# Antibody Fv replacements against a Streptomycetaceae phosphopantetheine-binding protein

A phenylalanine near the start of a helix marked the binding site on this target, a phosphopantetheine-binding protein from Streptomycetaceae. Nothing was measured: all structures were predicted, and changes in binding express how a model rated each variant's interface.

Target: MTQALWREILGPSADPSRSFLDNGGDSFHAVLLSTRLFETTGAEVDYLDVLTSDDLSTLLALTDDRTTA

Starting Fv: VH: EVQLVESGGGLVQPGGSLRLSCAASGFTFRNYDMHWVRQAPGKGLEWVASINPLVDDTSYADSVKGRFTISADTSKNTAYLQMNSLRAEDTAVYYCARVEYRYDPSSGPYVRIDYWGQGTLVTVSS VL: DIQMTQSPSSLSASVGDRVTITCRASQSIGNFLAWYQQKPGKAPKLLIYSASTLQSGVPSRFSGSRSGTDFTLTISSLQPEDFATYYCQQLYYSTPMTFGQGTKVEIK

Folding the sequences together gives this model.
């Protein structure tokens, strides 16, 4: 689910092992992904936390209600 | 209260350099993108450059790429614009601006320039 | 780059008039559009963001709307303090932010 959003925002070639920035993400991409995460999972992830994500696993950890970042 | 105060403008010859500063106060500086926007005398607004100070992600207008460098010092809550190889067409009032990126559950994602500095004049003439 | 075509470039109006200013984007920008007011010698002031959301502290006589790539700023009853230049700005996606060329609203 979140991997699909990662590629929706960053493009079909986005690498889940590379950072949001290394995949070409910027502040605008980050706010869009934050929005999509809230719409699909209910998680409130700040766009700066998206922007600074070192990989998809880091972002997934932020969306887990039982795992606070 | 949020304040943005530009400084460093002045008169410079073509080919010269200037460094503009934007001192920020009243907010957590590292949480916002900072932009420079300029306005030539009697003309409209032109975006120049942006930075996210937390990650140093920068972008530039084509008209200034290779000549201008935006930077930020989060320990001083200050953004900078280093302007090299200045040309007459760079003559303008330079504003720094705070940009907010946010998601609102009721209205969705938004981007806005919510605060502007007073501007600092750069004049490039022989 | 996304071009913002703003019209008219200037207009004359009387206090109490309804004033309408338009911007057209050269491609879809969703609701990522802002309107600014600028008085001589002053920095721009944000009026509206997200096409239609009024900035805090801005009088309710200002409103914004969108139809596709056409955006409208309306002042329902012009006041003396509203004589200024107005700019639209697109803030869409990882493109350079671009402004309309401005509309000067002058006293008739």
């Amino acid at each position: 689910m979140t991997q699909a959003l990662w590629r929706e925002i960053l493009g079909p070639s986005a690498d889940p092992s590379r950072s949001f920035l290394d995949n070409g993400g910027d502040s605008f991409h980050a706010v869009l992904l934050s929005t999509r995460l809230f719409e699909t999972t209910g998680a409130e992830v700040d766009y700066l936390d998206v922007l600074t994500s070192d990989d998809l696993s880091t972002l997934l950890a932020l969306t887990d209600d039982r795992t606070t970042a | 209260e949020v304040q943005l105060v530009e400084s460093g403008g002045g008169l410079v010859q073509p080919g010269g350099s200037l460094r503009l500063s934007c001192a920020a106060s009243g907010f957590t500086f590292r949480n916002y993108d900072m932009h420079w926007v300029r306005q030539a005398p009697g003309k409209g607004l032109e975006w120049v450059a942006s930075i996210n100070p937390l990650v140093d992600d920068t972008s530039y207008a084509d008209s200034v790429k290779g000549r201008f460098t935006i930077s930020a010092d989060t320990s001083k809550n200050t953004a900078y614009l280093q302007m090299n190889s200045l040309r007459a067409e760079d003559t303008a009032v330079y504003y720094c601006a705070r940009v907010e990126y946010r998601y609102d559950p009721s209205s969705g994602p938004y981007v806005r320039i919510d605060y502007w500095g007073q501007g600092t004049l750069v004049t490039v003439s022989s | 780059d996304i071009q913002m075509t703003q019209s008219p470039s200037s207009l004359s109006a009387s206090v109490g008039d309804r004033v309408t200013i338009t911007c057209r984007a050269s491609q879809s920008i969703g609701n990522f559009l802002a309107w600014y007011q600028q008085k001589p010698g002053k920095a721009p002031k944000l009026l509206i963001y997200s096409a239609s959301t009024l900035q805090s502290g801005v009088p309710s006589r200002f409103s914004g709307s969108r139809s596709g790539t056409d955006f409208t700023l309306t002042i329902s009853s012009l006041q003396p303090e509203d004589f200024a230049t107005y700019y639209c700005q697109q803030l869409y996606y990882s493109t350079p932010m671009t402004f309309g060329q401005g509309t000067k609203v002058e006293i008739k």

Numbering runs sequentially along each chain, without an antibody scheme. Initially, that phenylalanine, target Phe28, lay among heavy-chain Tyr101 and Val111 and light-chain Phe32 and Tyr92. Each variant was built on, and compared with, the best design so far, the incumbent.

## 1. Heavy-chain P109D and light-chain Y92A

With heavy-chain P109D and light-chain Y92A together, computed binding went down. Pro109 in CDR-H3 had packed on target Thr35, and Tyr92 in CDR-L3 on target Phe28. The variant could not be placed reliably, and neither replacement's share could be judged from this pair.

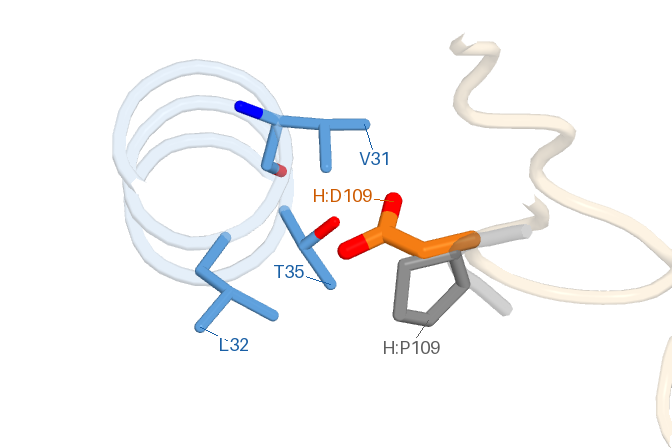
Heavy-chain P109D overlaid on the earlier pose near target Val31, Leu32 and Thr35, with the old side chain gray, the new orange and target residues blue. Throughout, dashed lines are the polar contacts of just the one model drawn; the text counts only contacts that most of the models share.

## 2. Light-chain Y92F

Light-chain Y92F left computed binding about the same. Without its hydroxyl, the ring only grazed target Phe28, and light-chain Ser94 lost its hydrogen bond to target Asp26. The hydroxyl appeared dispensable, but the starting design remained the incumbent.

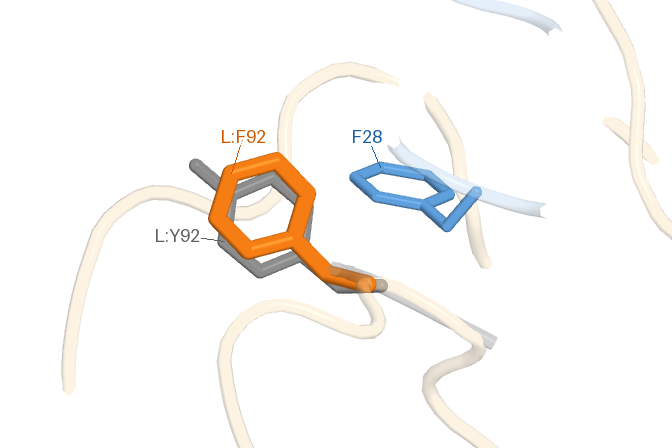
Light-chain Y92F beside target Phe28.

## 3. Heavy-chain P109D

Heavy-chain P109D alone sent computed binding down. Proline had rested on target Thr35, whereas aspartate yielded no trustworthy pose. The replacement may have loosened the loop or brought charge against a largely nonpolar helix face.

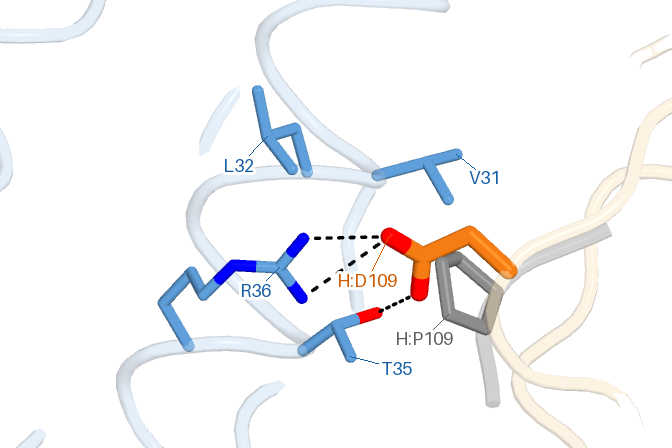
Heavy-chain P109D near target Val31, Leu32, Thr35 and Arg36.

## 4. Heavy-chain R102G

After heavy-chain R102G, computed binding held roughly steady. Both residues merely brushed target Val31, suggesting that this CDR-H3 side chain contributed little. Heavy-chain Asn52 gained a hydrogen bond to target Ser27, but the variant was not kept.

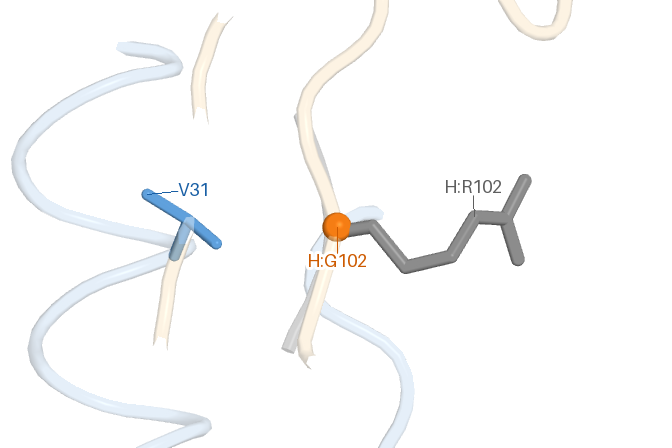
Heavy-chain R102G near target Val31.

## 5. Heavy-chain Y101W

Computed binding went down with heavy-chain Y101W. Tyr101 in CDR-H3 had fitted against target Ser27, Phe28, Val31 and Tyr47, while tryptophan left the pose uncertain. The larger indole probably suited that enclosed space poorly.

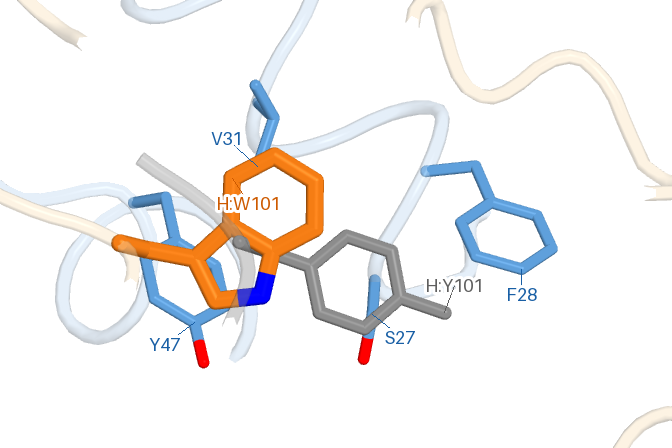
Heavy-chain Y101W among target Ser27, Phe28, Val31 and Tyr47.

## 6. Heavy-chain Y101W and light-chain F32N

Pairing heavy-chain Y101W with light-chain F32N lowered computed binding. Both original rings, the latter in CDR-L1, had touched target Phe28, and no dependable pose emerged without them. Since Y101W alone was unfavorable, the effect of F32N remained unknown.

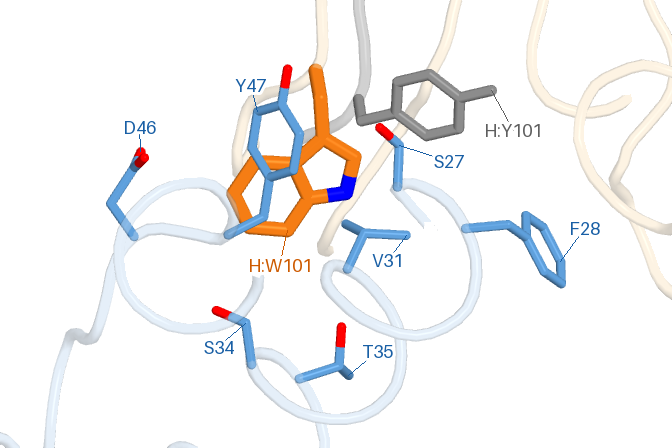
Heavy-chain Y101W overlaid on the earlier pose near target Ser27, Phe28, Val31 and Tyr47.

## 7. Heavy-chain D57L

With heavy-chain D57L, computed binding went up, and the variant became the incumbent. Aspartate in CDR-H2 had packed on target Leu21; leucine kept that contact and also reached target Asp26. It plausibly offered a better nonpolar match while removing a negative charge near an acidic residue.

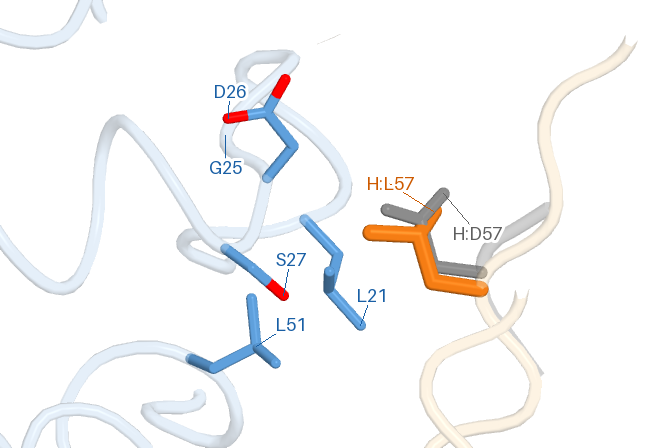
Heavy-chain D57L near target Leu21, Gly25, Asp26, Ser27 and Leu51.

## 8. Light-chain Y92F

On the new incumbent, light-chain Y92F made little difference to computed binding and was not retained. Tyrosine had packed on target Phe28, whereas phenylalanine made no consistent contact, suggesting that this packing mattered little.

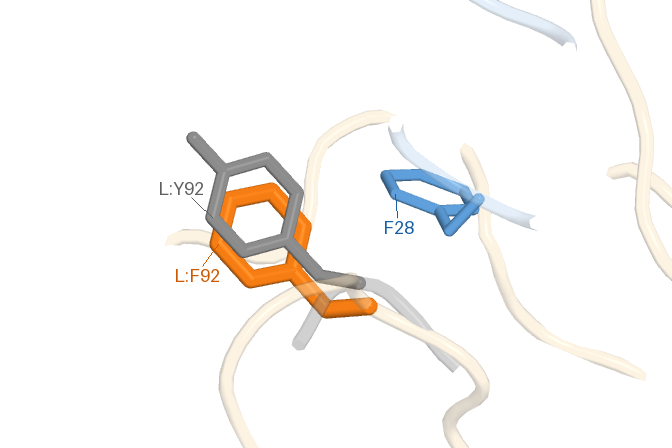
Light-chain Y92F near target Phe28.

## 9. Heavy-chain N52W

Heavy-chain N52W drove computed binding sharply down. Asn52 in CDR-H2 had sat against target Leu51, and the variant's placement was unreliable. There was probably too little room for tryptophan.

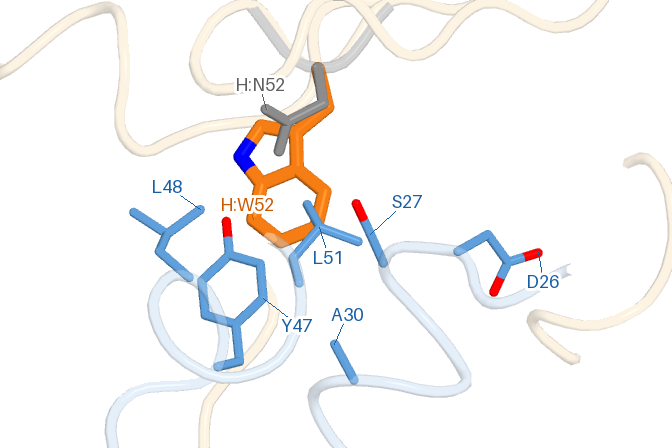
Heavy-chain N52W overlaid on the earlier pose near target Ser27, Tyr47, Leu48 and Leu51.

## 10. Light-chain S94N

Computed binding was essentially unchanged by light-chain S94N, which was set aside. Serine in CDR-L3 had touched and hydrogen-bonded to target Asp26; asparagine bonded to target His29 instead. Heavy-chain Asn52 traded packing on target Leu51 for a hydrogen bond to Ser27, while light-chain Tyr93 gained target Leu32 and light-chain Tyr92 lost Phe28. These shifts may have offset one another.

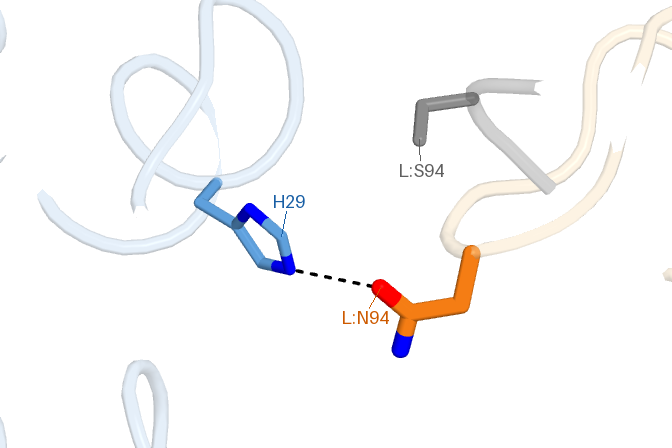
Light-chain S94N near target His29, with the old binder overlaid on the new pose.

## 11. Heavy-chain Y103F and light-chain S94Q

Heavy-chain Y103F with light-chain S94Q raised computed binding, and both were carried forward. Tyr103 in CDR-H3 had packed on target Thr35 and Phe38; phenylalanine added Ser34 and Glu44. Gln94 gave up serine's hydrogen bond and only skimmed target Asp26, Ser27 and Phe28. Broader packing could explain the gain, but neither replacement was tested alone.

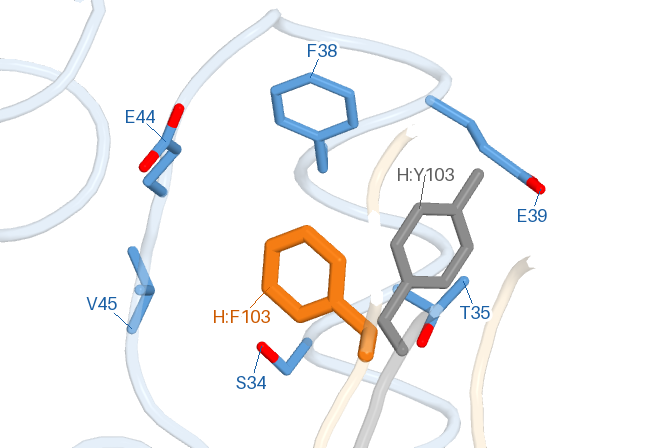
Heavy-chain Y103F near target Ser34, Thr35, Phe38 and Glu44.

## 12. Heavy-chain N52D

Under heavy-chain N52D, computed binding went down steeply. The neutral amide had packed on target Leu51, but the similarly sized carboxylate gave no credible pose. Together with N52W, this suggested a confined position that tolerated neither bulk nor negative charge.

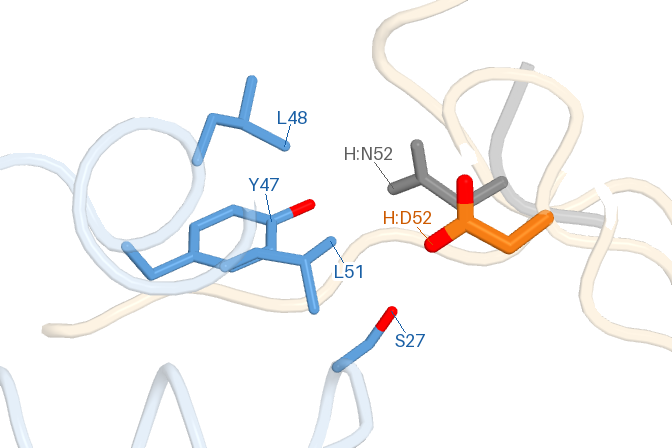
Heavy-chain N52D near target Ser27, Tyr47, Leu48 and Leu51.

## 13. Heavy-chain V55F

A large fall in computed binding followed heavy-chain V55F. Valine in CDR-H2 had nestled against target Leu21 and Leu51; with phenylalanine, the model could not settle on an arrangement. Nonpolar character was preserved, so size or shape was the likelier problem.

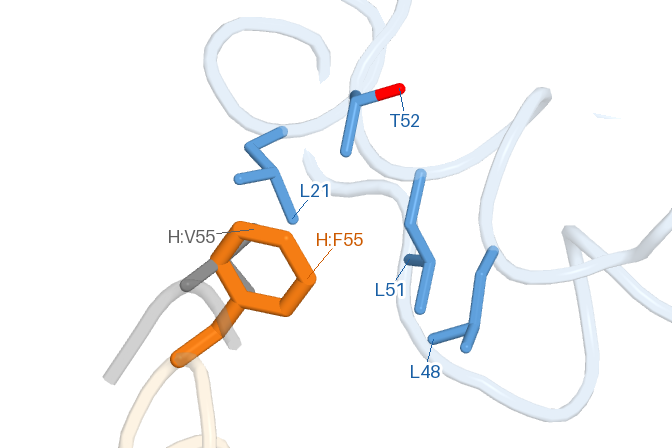
Heavy-chain V55F near target Leu21, Leu48, Leu51 and Thr52.

## 14. Heavy-chain M34I

Heavy-chain M34I scarcely moved computed binding and was not adopted. Neither side chain at this CDR-H1 position consistently touched the target. Heavy-chain Asp33 lost a hydrogen bond to target Tyr47, and heavy-chain Pro109 lost contact with target Leu32, without evident cost.

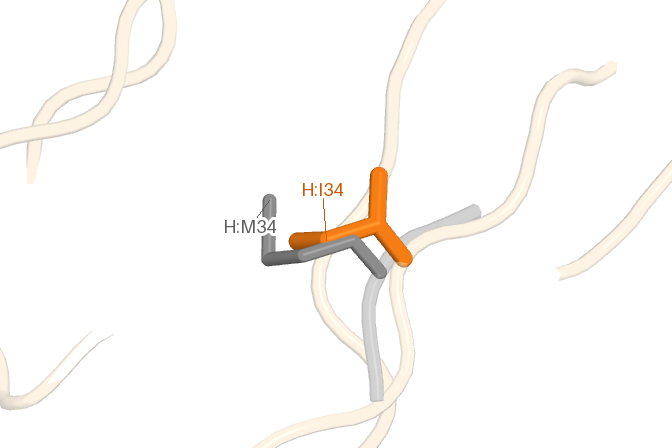
Heavy-chain M34I, with no target residue close enough to be drawn.

## 15. Light-chain L91R

Computed binding went up with light-chain L91R, which joined the incumbent. Leucine in CDR-L3 had only glanced off target Phe28. Arginine packed on that ring and formed a salt bridge with target Asp26, apparently outweighing the contact lost between heavy-chain Phe103 and target Ser34.

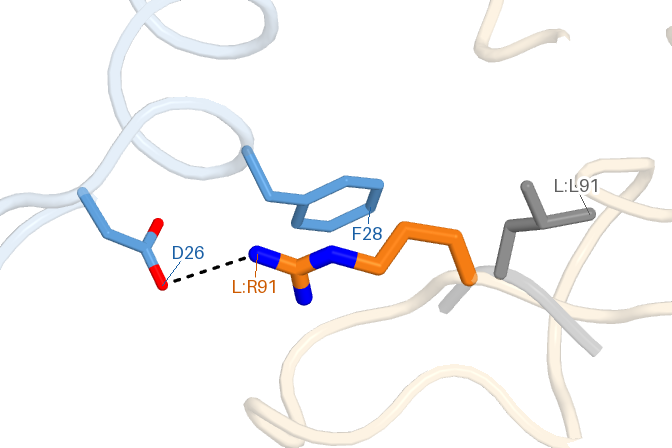
Light-chain L91R beside target Asp26 and Phe28.

## 16. Light-chain R91A

Light-chain R91A brought computed binding down. Alanine lost the salt bridge to target Asp26 and scarcely reached Phe28, while light-chain Tyr93 lost its packing on target Phe28 and His29. Arginine's charge, length or both seemed to matter.

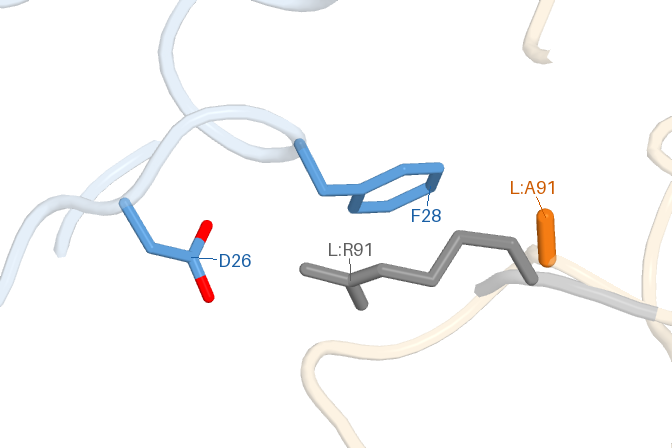
Light-chain R91A near target Asp26 and Phe28.

## 17. Light-chain R91Y

For light-chain R91Y, computed binding went down. Tyrosine made no salt bridge and only light contact with target Phe28, and light-chain Phe32 lost target Leu32. As with leucine, bulk without positive charge appeared a poor substitute, and Arg91 stayed.

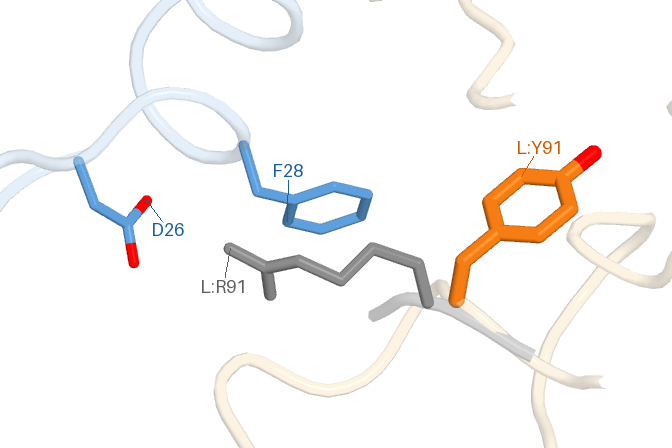
Light-chain R91Y near target Asp26 and Phe28.

## 18. Heavy-chain F103M

Heavy-chain F103M moved computed binding up and was kept. In the incumbent, phenylalanine had packed on target Thr35 and Phe38; methionine also reached Ser34 and Glu44. Its flexible chain may have followed the surface more closely than either aromatic ring.

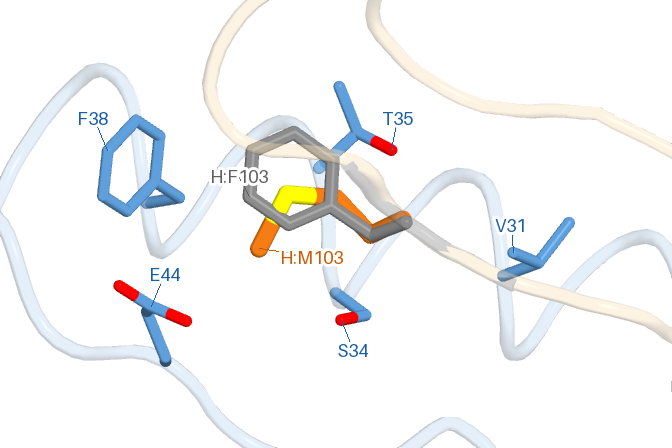
Heavy-chain F103M near target Val31, Ser34, Thr35, Phe38 and Glu44.

## The final design

The best design came from variant 18 and differed from the start by heavy-chain D57L and Y103M and light-chain L91R and S94Q. Its computed binding was far higher, and its interface was predicted with confidence.

Final Fv: VH: EVQLVESGGGLVQPGGSLRLSCAASGFTFRNYDMHWVRQAPGKGLEWVASINPLVDLTSYADSVKGRFTISADTSKNTAYLQMNSLRAEDTAVYYCARVEYRMDPSSGPYVRIDYWGQGTLVTVSS VL: DIQMTQSPSSLSASVGDRVTITCRASQSIGNFLAWYQQKPGKAPKLLIYSASTLQSGVPSRFSGSRSGTDFTLTISSLQPEDFATYYCQQRYYQTPMTFGQGTKVEIK

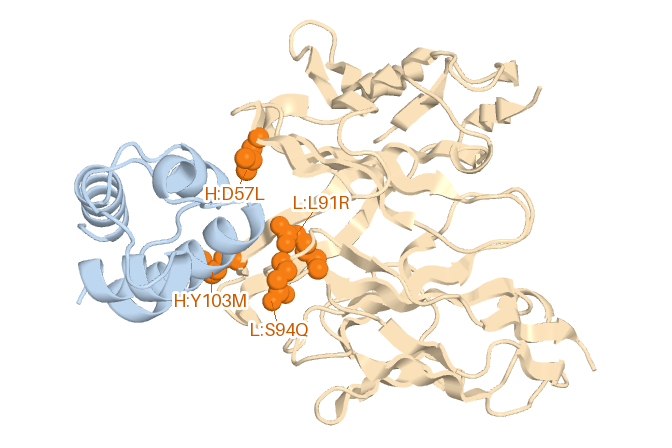
The final complex, with the target pale blue, the binder pale orange and side chains differing from the start as orange spheres.

## What the predictions favored against this target

The modelled interface centered on target Phe28, surrounded by heavy-chain Tyr101 and Val111 and light-chain Phe32, Arg91, Tyr92 and Tyr93. Next to it, target Asp26 favored a long, positive side chain at light-chain 91 and leucine over aspartate at heavy-chain 57. Along the helix, the predictions favored flexible, nonpolar methionine at heavy-chain 103, against target Thr35 and Phe38, and proline at heavy-chain 109, against target Val31, Leu32 and Thr35. Target Leu21 and Leu51 suited compact, uncharged partners, with asparagine at heavy-chain 52 and valine at 55. Heavy-chain Asn31 and Asp33 supplied hydrogen bonds around target Tyr47 and Ser27, though neither was varied.

Heavy-chain 34 and 102 and light-chain 92 and 94 tolerated the single replacements tried. The predictions argued against larger aromatic residues at heavy-chain 52, 55 and 101, aspartate at heavy-chain 52, 57 and 109, and giving up the arginine at light-chain 91.